The target is ER membrane protein complex subunit 2 from Schizophora, possibly just one domain of it.

Target sequence: MCALYFRKWREDNERRSNDVINLWEAVFEDKVIKTGNEKNLILEQVIVAALDTARLDIAEKCIKQLSSEFPGSLRVMKFKAMQLETMERYNDAVEVLDAIIAKNENNAAPRRRKVVILLARGRRIEAIKELNEYLKKFMSDQKAWIEL

Starting antibody Fv, numbered sequentially along each chain: VH: DVQLQESGPSLVKPSQTLSLTCSVTGDSVTSNSWSWIRKFPGNRLEYMGYVISSGSTYYNPSLKSRISITRDTSKNQYYLDLNSVTTEDTATYYCANIFNGYWGQGTLVTVSA VL: DIVLTQSPATLSVTPGNSVSLSCRASQSVVGFLHWYQQKSHESPRLLIKYADTLVSGIPSRFSGSGSGTDFTLSINSVETEDFGMYFCQQDFQEPLTFGGGTKLEIK

This is the structural model for those sequences.
Amino acid sequence: MCALYFRKWREDNERRSNDVINLWEAVFEDKVIKTGNEKNLILEQVIVAALDTARLDIAEKCIKQLSSEFPGSLRVMKFKAMQLETMERYNDAVEVLDAIIAKNENNAAPRRRKVVILLARGRRIEAIKELNEYLKKFMSDQKAWIEL
Amino acid sequence: DVQLQESGPSLVKPSQTLSLTCSVTGDSVTSNSWSWIRKFPGNRLEYMGYVISSGSTYYNPSLKSRISITRDTSKNQYYLDLNSVTTEDTATYYCANIFNGYWGQGTLVTVSA
Amino acid sequence: DIVLTQSPATLSVTPGNSVSLSCRASQSVVGFLHWYQQKSHESPRLLIKYADTLVSGIPSRFSGSGSGTDFTLSINSVETEDFGMYFCQQDFQEPLTFGGGTKLEIK
Repeated sequence: MCALYFRKWREDNERRSNDVINLWEAVFEDKVIKTGNEKNLILEQVIVAALDTARLDIAEKCIKQLSSEFPGSLRVMKFKAMQLETMERYNDAVEVLDAIIAKNENNAAPRRRKVVILLARGRRIEAIKELNEYLKKFMSDQKAWIEL
Repeated sequence: DVQLQESGPSLVKPSQTLSLTCSVTGDSVTSNSWSWIRKFPGNRLEYMGYVISSGSTYYNPSLKSRISITRDTSKNQYYLDLNSVTTEDTATYYCANIFNGYWGQGTLVTVSA
Repeated sequence: DIVLTQSPATLSVTPGNSVSLSCRASQSVVGFLHWYQQKSHESPRLLIKYADTLVSGIPSRFSGSGSGTDFTLSINSVETEDFGMYFCQQDFQEPLTFGGGTKLEIK
């Protein structure tokens, strides 16, 4: 029953970070394993919500749970980078994003996230360099051109 | 290039505070994460803590409330204070940006009566 | 705390031969495992980051592999400058921890 709320919010593109966290804490944390096929999707949704609401305790617990099931996962590394960004460890987050890029150069999301972090830090020259590298590989991404 | 250099006393008496300075060149002390690590006799390394760009700190729970890491942006330095030392705190102390692999040369601090 | 157990404690090798050093974590660190070299009277030198990514300037005879709990540093055709201590280090979970080290020495 509670899993239907997570699914509905996901399918309707509704972040609802506070609602996700409230539902997770109130009822669902101890029962997520019983959701079967949706367990990992719900864990990922909770991680994003926890980071949005600065609940690093929840994010770390969920990331650790995913790491036990997927010990070599670039997806888990991505969530670690997001956690580091939320902790204001920006250079450390960039290092993890670079490691993800080195392992799968065809993944556009880590490169875009790197640019966002650099711009937010006022590192404009470095952000432009990174955006140019991104565009060499993914020329058709018109959203990246707007960021320049 | 980033360079780190530790400075401070080589001998400290038990119960006193160990105070070390790290001088950073080639990068700003406010633009990165800066750490203290120590190496005990017998080659055991212990991560002590760090300070990030915002000034927030993290300390290894094994050091509890004995540790303090601070910085001086005008001198581009950051500091270690370790209170109430014992002979078990005898070690080589390094300042580092461990995530990028930059380390100082290390300074041996002996705690002895 | 995540304990990193390195084996063997000492490894004797004739230059030109290849070796593998082991690091085992007490729980998964995913790919957040890094390798350092430390020679006598020197600072630690980062060799491999994120399990298998060679640091710029490090000779290609060094390589890393593994994920989760079991990691390996390999040195193909050991050279005389490679002798010294090797440490693994994890930064998946605080506190950051180091392995006990493997001493690589000339046979």

All structures and effects on binding here come from computation, not from experiment.

The binder bearing VH Ile52→Lys is predicted to engage the target about as tightly as the starting design, which remains the baseline. In CDR-H2, isoleucine rests against target Glu88 and Arg89. Lysine trades that packing for a hydrogen bond to the backbone of target Met87, apparently an even exchange.

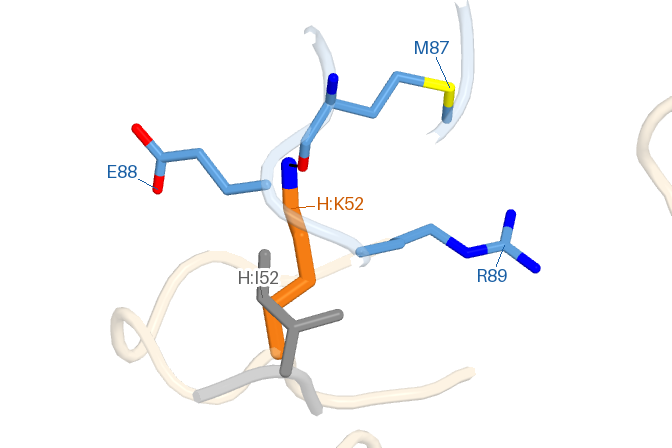
VH Ile52→Lys by target Met87, Glu88 and Arg89, with the old side chain gray, the new one orange and the target blue. Throughout, dashed lines are the polar contacts of just the one model drawn; the description keeps to bonds found in a majority of the models.

VH Ser33→Thr with VL Gln93→Glu likely makes a tighter binder, and this mutant becomes the baseline. Threonine keeps serine's hydrogen bond to target Asp92. In CDR-L3, glutamine only grazes target Glu60 and Lys64, whereas glutamate forms a salt bridge with Lys64. The charge pair is a plausible cause, but neither edit is tested alone.

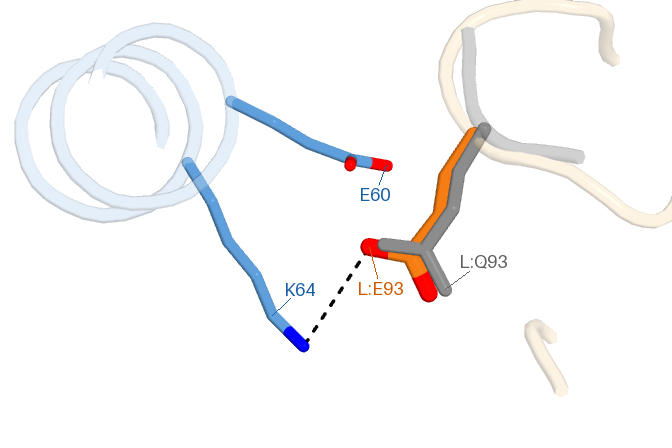
VL Gln93→Glu by target Glu60 and Lys64.

For the VH Ile52→Phe and VL Phe92→Leu mutant, predicted affinity declines sharply. No reliable pose emerges, so the new contacts are unknown. The original VL Phe92 lies against Ile63 and Ser67 on a target helix, and its backbone hydrogen-bonds to target Lys80. Leucine may cover that surface poorly, or a ring at VH 52 may be too bulky.

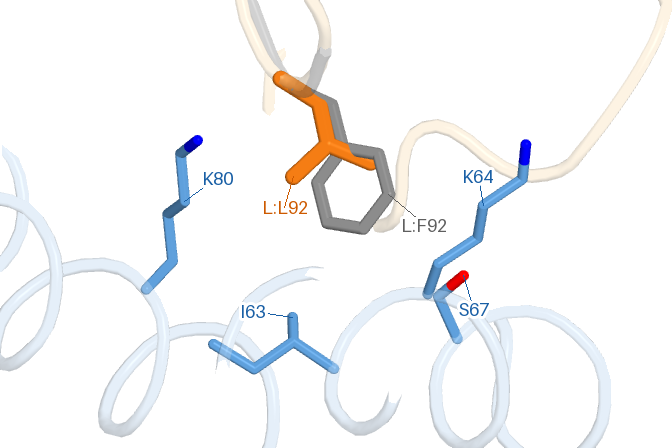
VL Phe92→Leu, overlaid on the baseline's pose, by target Ile63, Lys64, Ser67 and Lys80.

With VL Val30→Asn, predicted binding holds steady and the baseline stands. This CDR-L1 valine touches target Ser67 and Val76. Asparagine keeps Val76 and turns toward a target loop, meeting Gly72 and hydrogen-bonding to the Phe70 backbone. Burying a polar amide has a cost, which may cancel the gain.

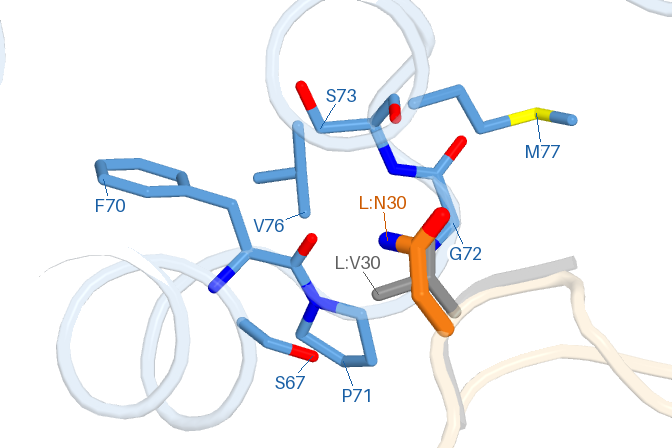
VL Val30→Asn by target Ser67, Phe70, Gly72 and Val76.

The binder bearing VH Phe99→Asp and VL Tyr50→Val is expected to engage the target far less tightly than the baseline, and cannot be placed on it with confidence. VH Phe99, in CDR-H3, leans on target Arg89 and Asp92, and the latter could repel an aspartate. VL Tyr50, in CDR-L2, covers target Glu95, Val96 and Ala99, probably too wide a span for valine. Either edit could be responsible.

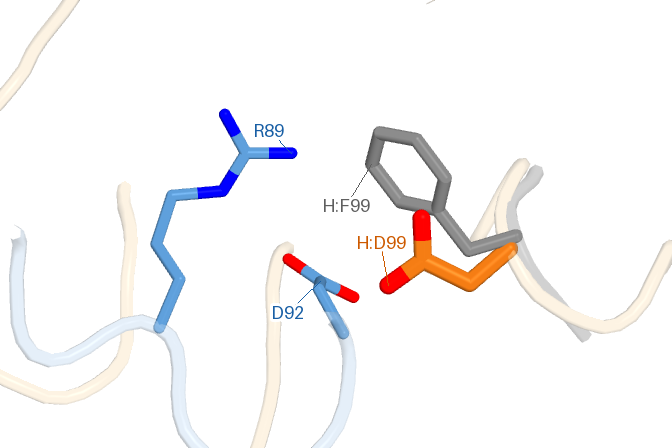
VH Phe99→Asp, overlaid on the baseline's pose, by target Arg89 and Asp92.

VH Asn100→Ile with VL Phe92→Trp likely makes a much looser binder. Isoleucine presses against target Glu95, which asparagine hardly reaches, but offers its charge no partner. Tryptophan keeps the old contacts and adds packing with target Val76 and Lys80. Meanwhile, VL Ser28 and VL Gly68 lose their hydrogen bonds to the backbone of target Ser67 and Pro71, respectively. The larger ring may be pushing VL out of position.

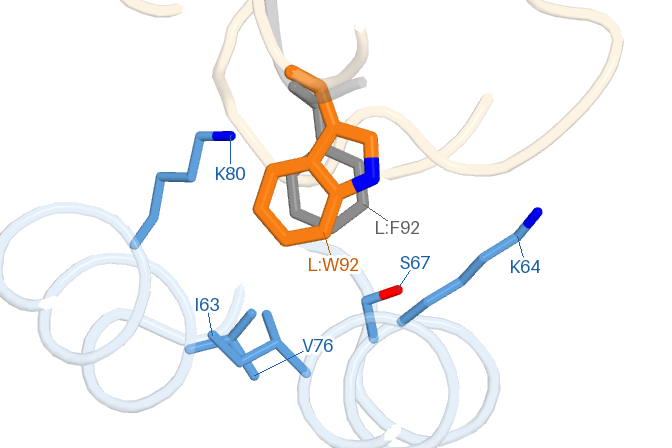
VL Phe92→Trp by target Ile63, Ser67, Val76 and Lys80.

For the VH Ile52→Thr and VL Val30→Asn mutant, computed affinity declines. Threonine retains target Arg89 but no longer reaches Glu88, which instead hydrogen-bonds with VH Ser53 and Ser54. Asparagine bonds to the backbone of target Gly72 and Ser73, while VL Gly68 loses its bond to target Pro71. Because the asparagine is neutral alone, suspicion falls on threonine or the combination.

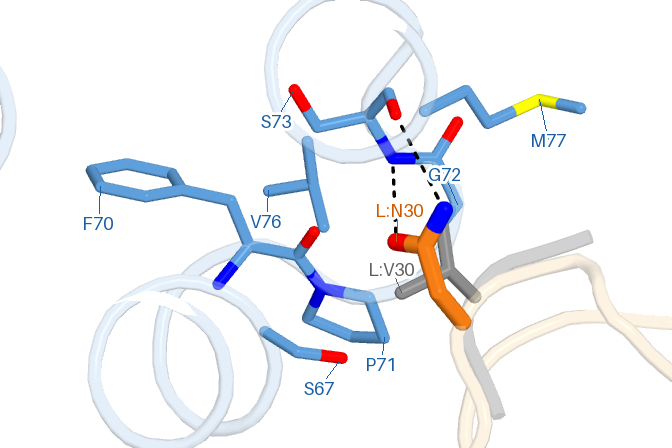
VL Val30→Asn by target Ser67, Pro71, Gly72, Ser73 and Val76.

With VH Asn100→Arg, predicted binding improves, and the edit joins the baseline. Where asparagine only brushes target Glu95, arginine lies along it and forms a salt bridge. VH Asn32 also gains hydrogen bonding to target Asn91. This edit comes alone, so the gain belongs to it, probably because arginine combines reach with a complementary charge.

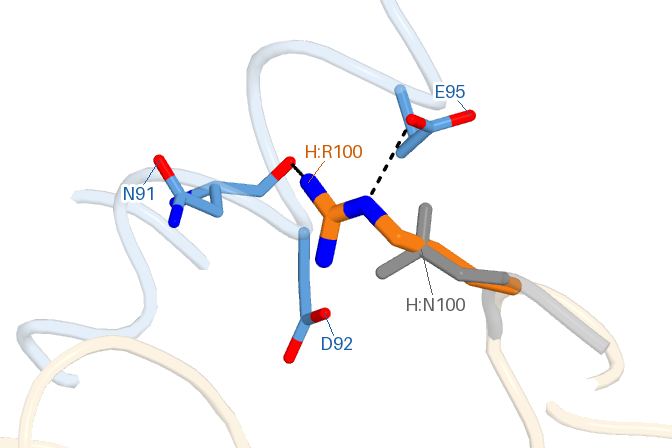
VH Asn100→Arg by target Asn91, Asp92 and Glu95.

The binder bearing VH Ser53→Asp and VH Phe99→Met is predicted to engage the target more tightly than the baseline, and both edits are carried forward. Serine has no lasting contact, while aspartate forms a salt bridge with target Arg121. Methionine stays against target Asp92 but gives up Arg89, and the VH Ser31 backbone loses its bond to target Asn91. The new charge pair may outweigh these losses.

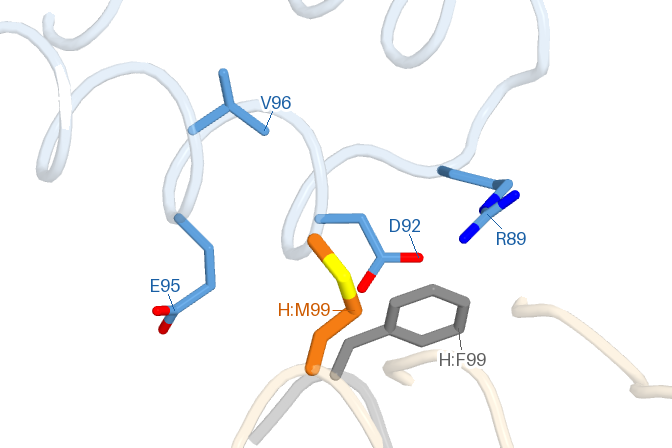
VH Phe99→Met by target Arg89, Asp92, Glu95 and Val96.

VH Ser56→Arg with VH Met99→Phe likely leaves the binder neither tighter nor looser, and neither edit is kept. Arginine skims target Met87 and Glu88, where serine makes no stable contact, and phenylalanine recovers target Arg89. That the ring returns to so little effect hints that VH Asp53 drives the preceding gain.

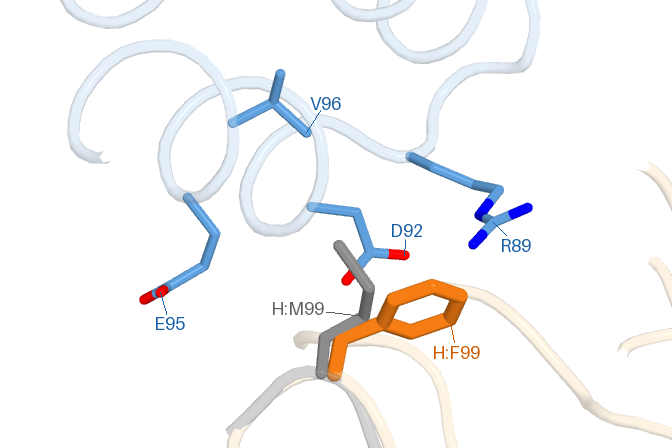
VH Met99→Phe by target Arg89, Asp92, Glu95 and Val96.

For the VH Thr33→Ser and VL Ser28→Tyr mutant, modelled affinity declines. Either residue at VH 33 hydrogen-bonds to target Asp92. Tyrosine spreads over target Ser67, Ser68 and Pro71 but forfeits the hydrogen bond from VL Ser28 to the Ser67 backbone. That bond may be worth more than the added surface, though losing threonine's methyl group could also matter.

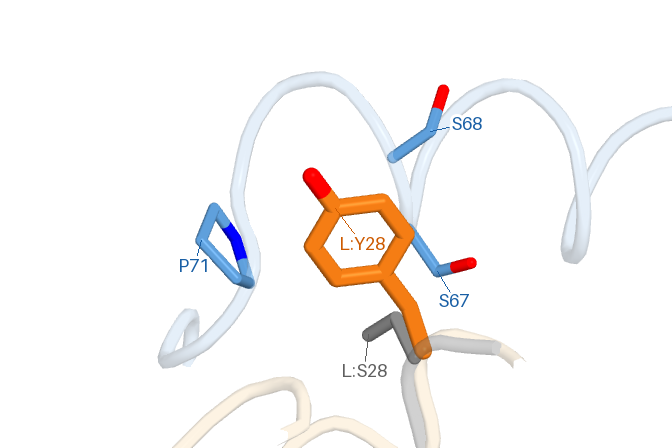
VL Ser28→Tyr by target Ser67, Ser68 and Pro71.

With VH Ser31→Asp and VL Val30→Asn, predicted binding holds steady and the baseline is unchanged. Serine scarcely meets target Asn91, whereas aspartate forms a salt bridge with target Arg121. That arginine already pairs with VH Asp53, so another acid may be redundant. Asparagine again trades contact with target Ser67 for backbone hydrogen bonds, here to Phe70, Pro71 and Ser73.

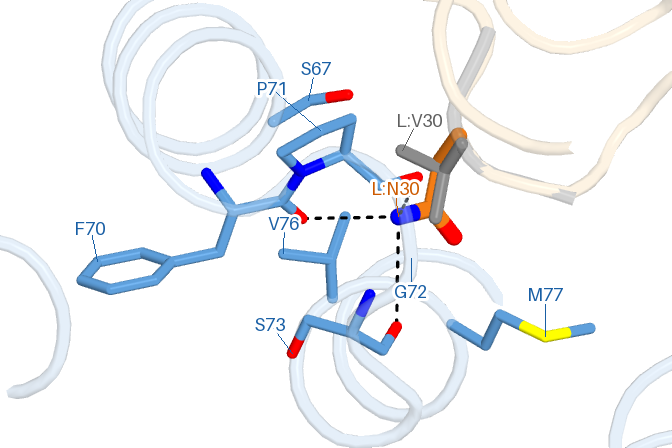
VL Val30→Asn by target Ser67, Phe70, Pro71, Ser73 and Val76.

The binder bearing VL Tyr50→Phe is expected to engage the target about as tightly as the baseline, which stays. Phenylalanine preserves the packing with target Val96 and Ala99 and the backbone hydrogen bond to target Lys103, and adds target Met77 and Glu95. Elsewhere, VH Tyr50 loses its hydrogen bond to target Arg89, and VL Glu93 its salt bridge. On balance, the hydroxyl seems dispensable.

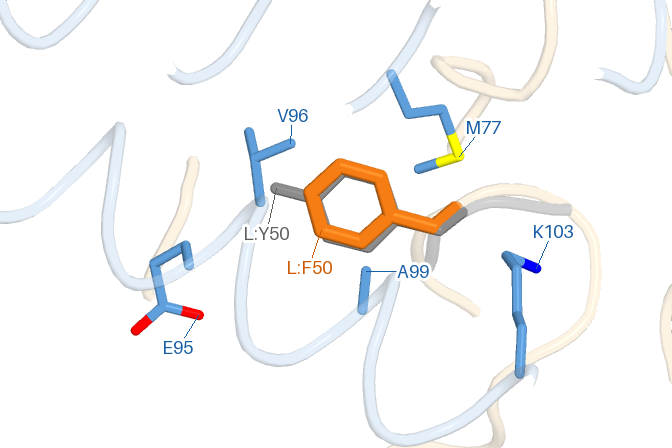
VL Tyr50→Phe by target Met77, Glu95, Val96, Ala99 and Lys103.

VL Tyr50→Arg with VL Glu93→Pro likely makes a far looser binder. Arginine loses the ring's contacts and only grazes target Met77 and Ala99, bringing a positive charge to a largely nonpolar patch near target Lys103. Proline touches target Glu60 but cannot pair with Lys64. VL Ser28 also lets go of target Ser67, and VH Tyr50 loses its bond to target Arg89. The edits' separate shares are unknown.

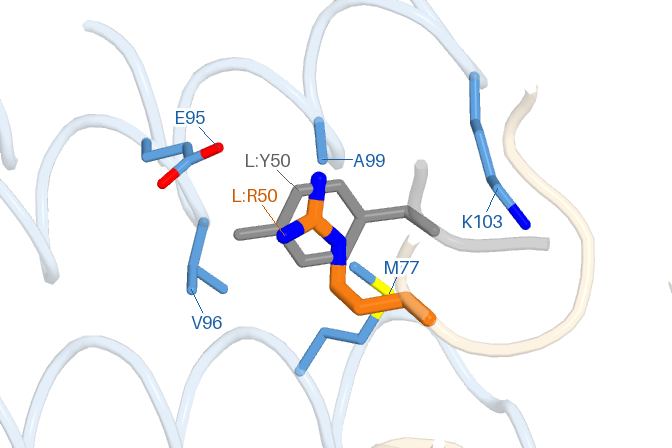
VL Tyr50→Arg by target Met77, Val96, Ala99 and Lys103.

For the VH Met99→Ile and VL Phe92→Tyr mutant, predicted affinity holds steady, and neither edit is retained. Isoleucine keeps target Asp92 and adds Glu95. Tyrosine gains a hydrogen bond to target Ser67 and packing with Lys80 but leaves Ile63, while VL Val30 slips off target Val76. These changes appear to balance.

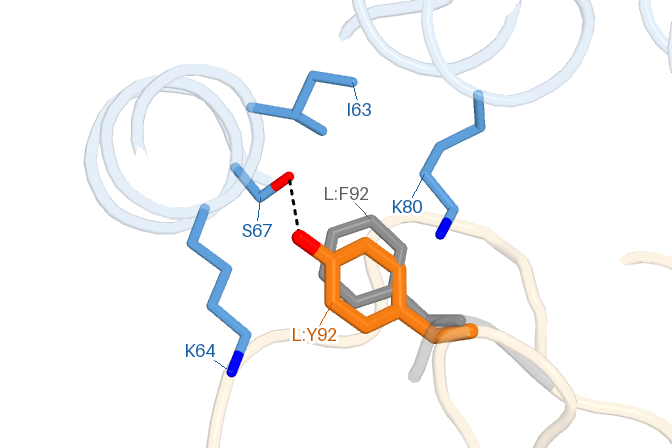
VL Phe92→Tyr by target Ile63, Lys64, Ser67 and Lys80.

With VL Tyr50→Gln, predicted binding deteriorates versus the baseline. Glutamine keeps target Ala99 and the backbone hydrogen bond to target Lys103 but loses Val96. Since phenylalanine is tolerated here, a ring covering target Val96 appears to be what counts.

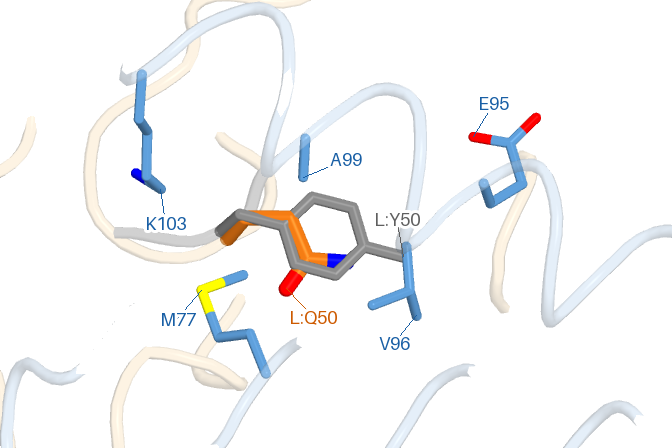
VL Tyr50→Gln by target Val96, Ala99 and Lys103.

The binder bearing VH Met99→Leu and VL Asp91→Ser is predicted to engage the target about as tightly as the baseline, so the edits are dropped. Leucine sits against target Asp92 as methionine does. Serine, like aspartate, makes only glancing contact with target Lys80, so there seems to be little to lose.

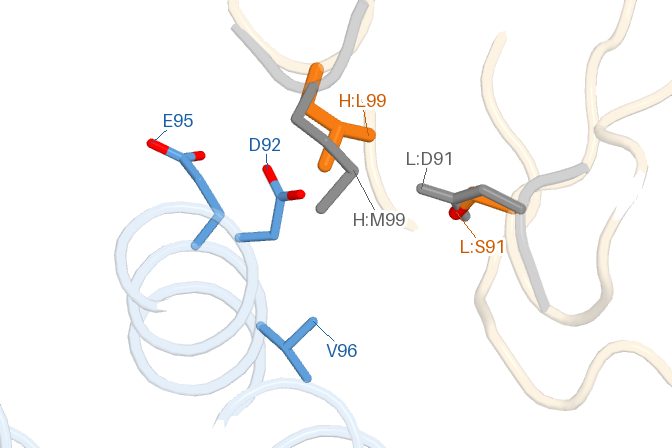
VH Met99→Leu and VL Asp91→Ser, with target Asp92, Glu95 and Val96.

The best design overall carries VH Ser33→Thr, Ser53→Asp, Phe99→Met and Asn100→Arg, together with VL Gln93→Glu. It is predicted to bind far better than the starting Fv, with a confidently modelled interface.

Final sequence: VH: DVQLQESGPSLVKPSQTLSLTCSVTGDSVTSNTWSWIRKFPGNRLEYMGYVIDSGSTYYNPSLKSRISITRDTSKNQYYLDLNSVTTEDTATYYCANIMRGYWGQGTLVTVSA VL: DIVLTQSPATLSVTPGNSVSLSCRASQSVVGFLHWYQQKSHESPRLLIKYADTLVSGIPSRFSGSGSGTDFTLSINSVETEDFGMYFCQQDFEEPLTFGGGTKLEIK

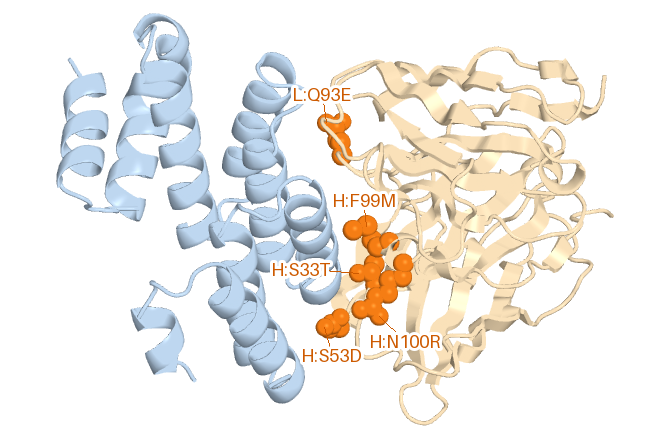
The final complex, with the target pale blue, the binder pale orange and the side chains that differ from the start as orange spheres.

Against this target, the predictions favor pairing unmatched surface charges, a feature of every improvement. The clearest case is VH Arg100 with target Glu95, even though target Arg123 lies close by. Acids at VH 53 and VL 93, facing target Arg121 and Lys64, each arrive alongside another edit. They add to the original salt bridges from VL Lys49, Asp52 and Glu94 to target Glu95, Lys103 and Arg89, respectively.

The predictions also favor aromatic cover from VL: tyrosine or phenylalanine at position 50 over target Val96 and Ala99, and the same at position 92 beside target Ser67 and Lys80. VL Phe32, against target Met77, Lys80 and Val96, and the hydrogen bonds from VH Asn32 and VH Tyr50 to target Asn91 and Arg89 persist in the final design but are untested. Small hydroxyl side chains suit VL 28 and VH 33, at target Ser67 and Asp92. VH 52 takes isoleucine or lysine, and VH 99 accepts a range of hydrophobic residues.

The predictions argue most directly against replacing the VL 50 ring with a polar side chain. Leucine or tryptophan at VL 92, tyrosine at VL 28, proline at VL 93, phenylalanine or threonine at VH 52, aspartate at VH 99 and isoleucine at VH 100 also call for caution, though each fares poorly only as part of a pair. Extra hydrogen bonds from VL 30 and another acid at target Arg121 bring no predicted gain.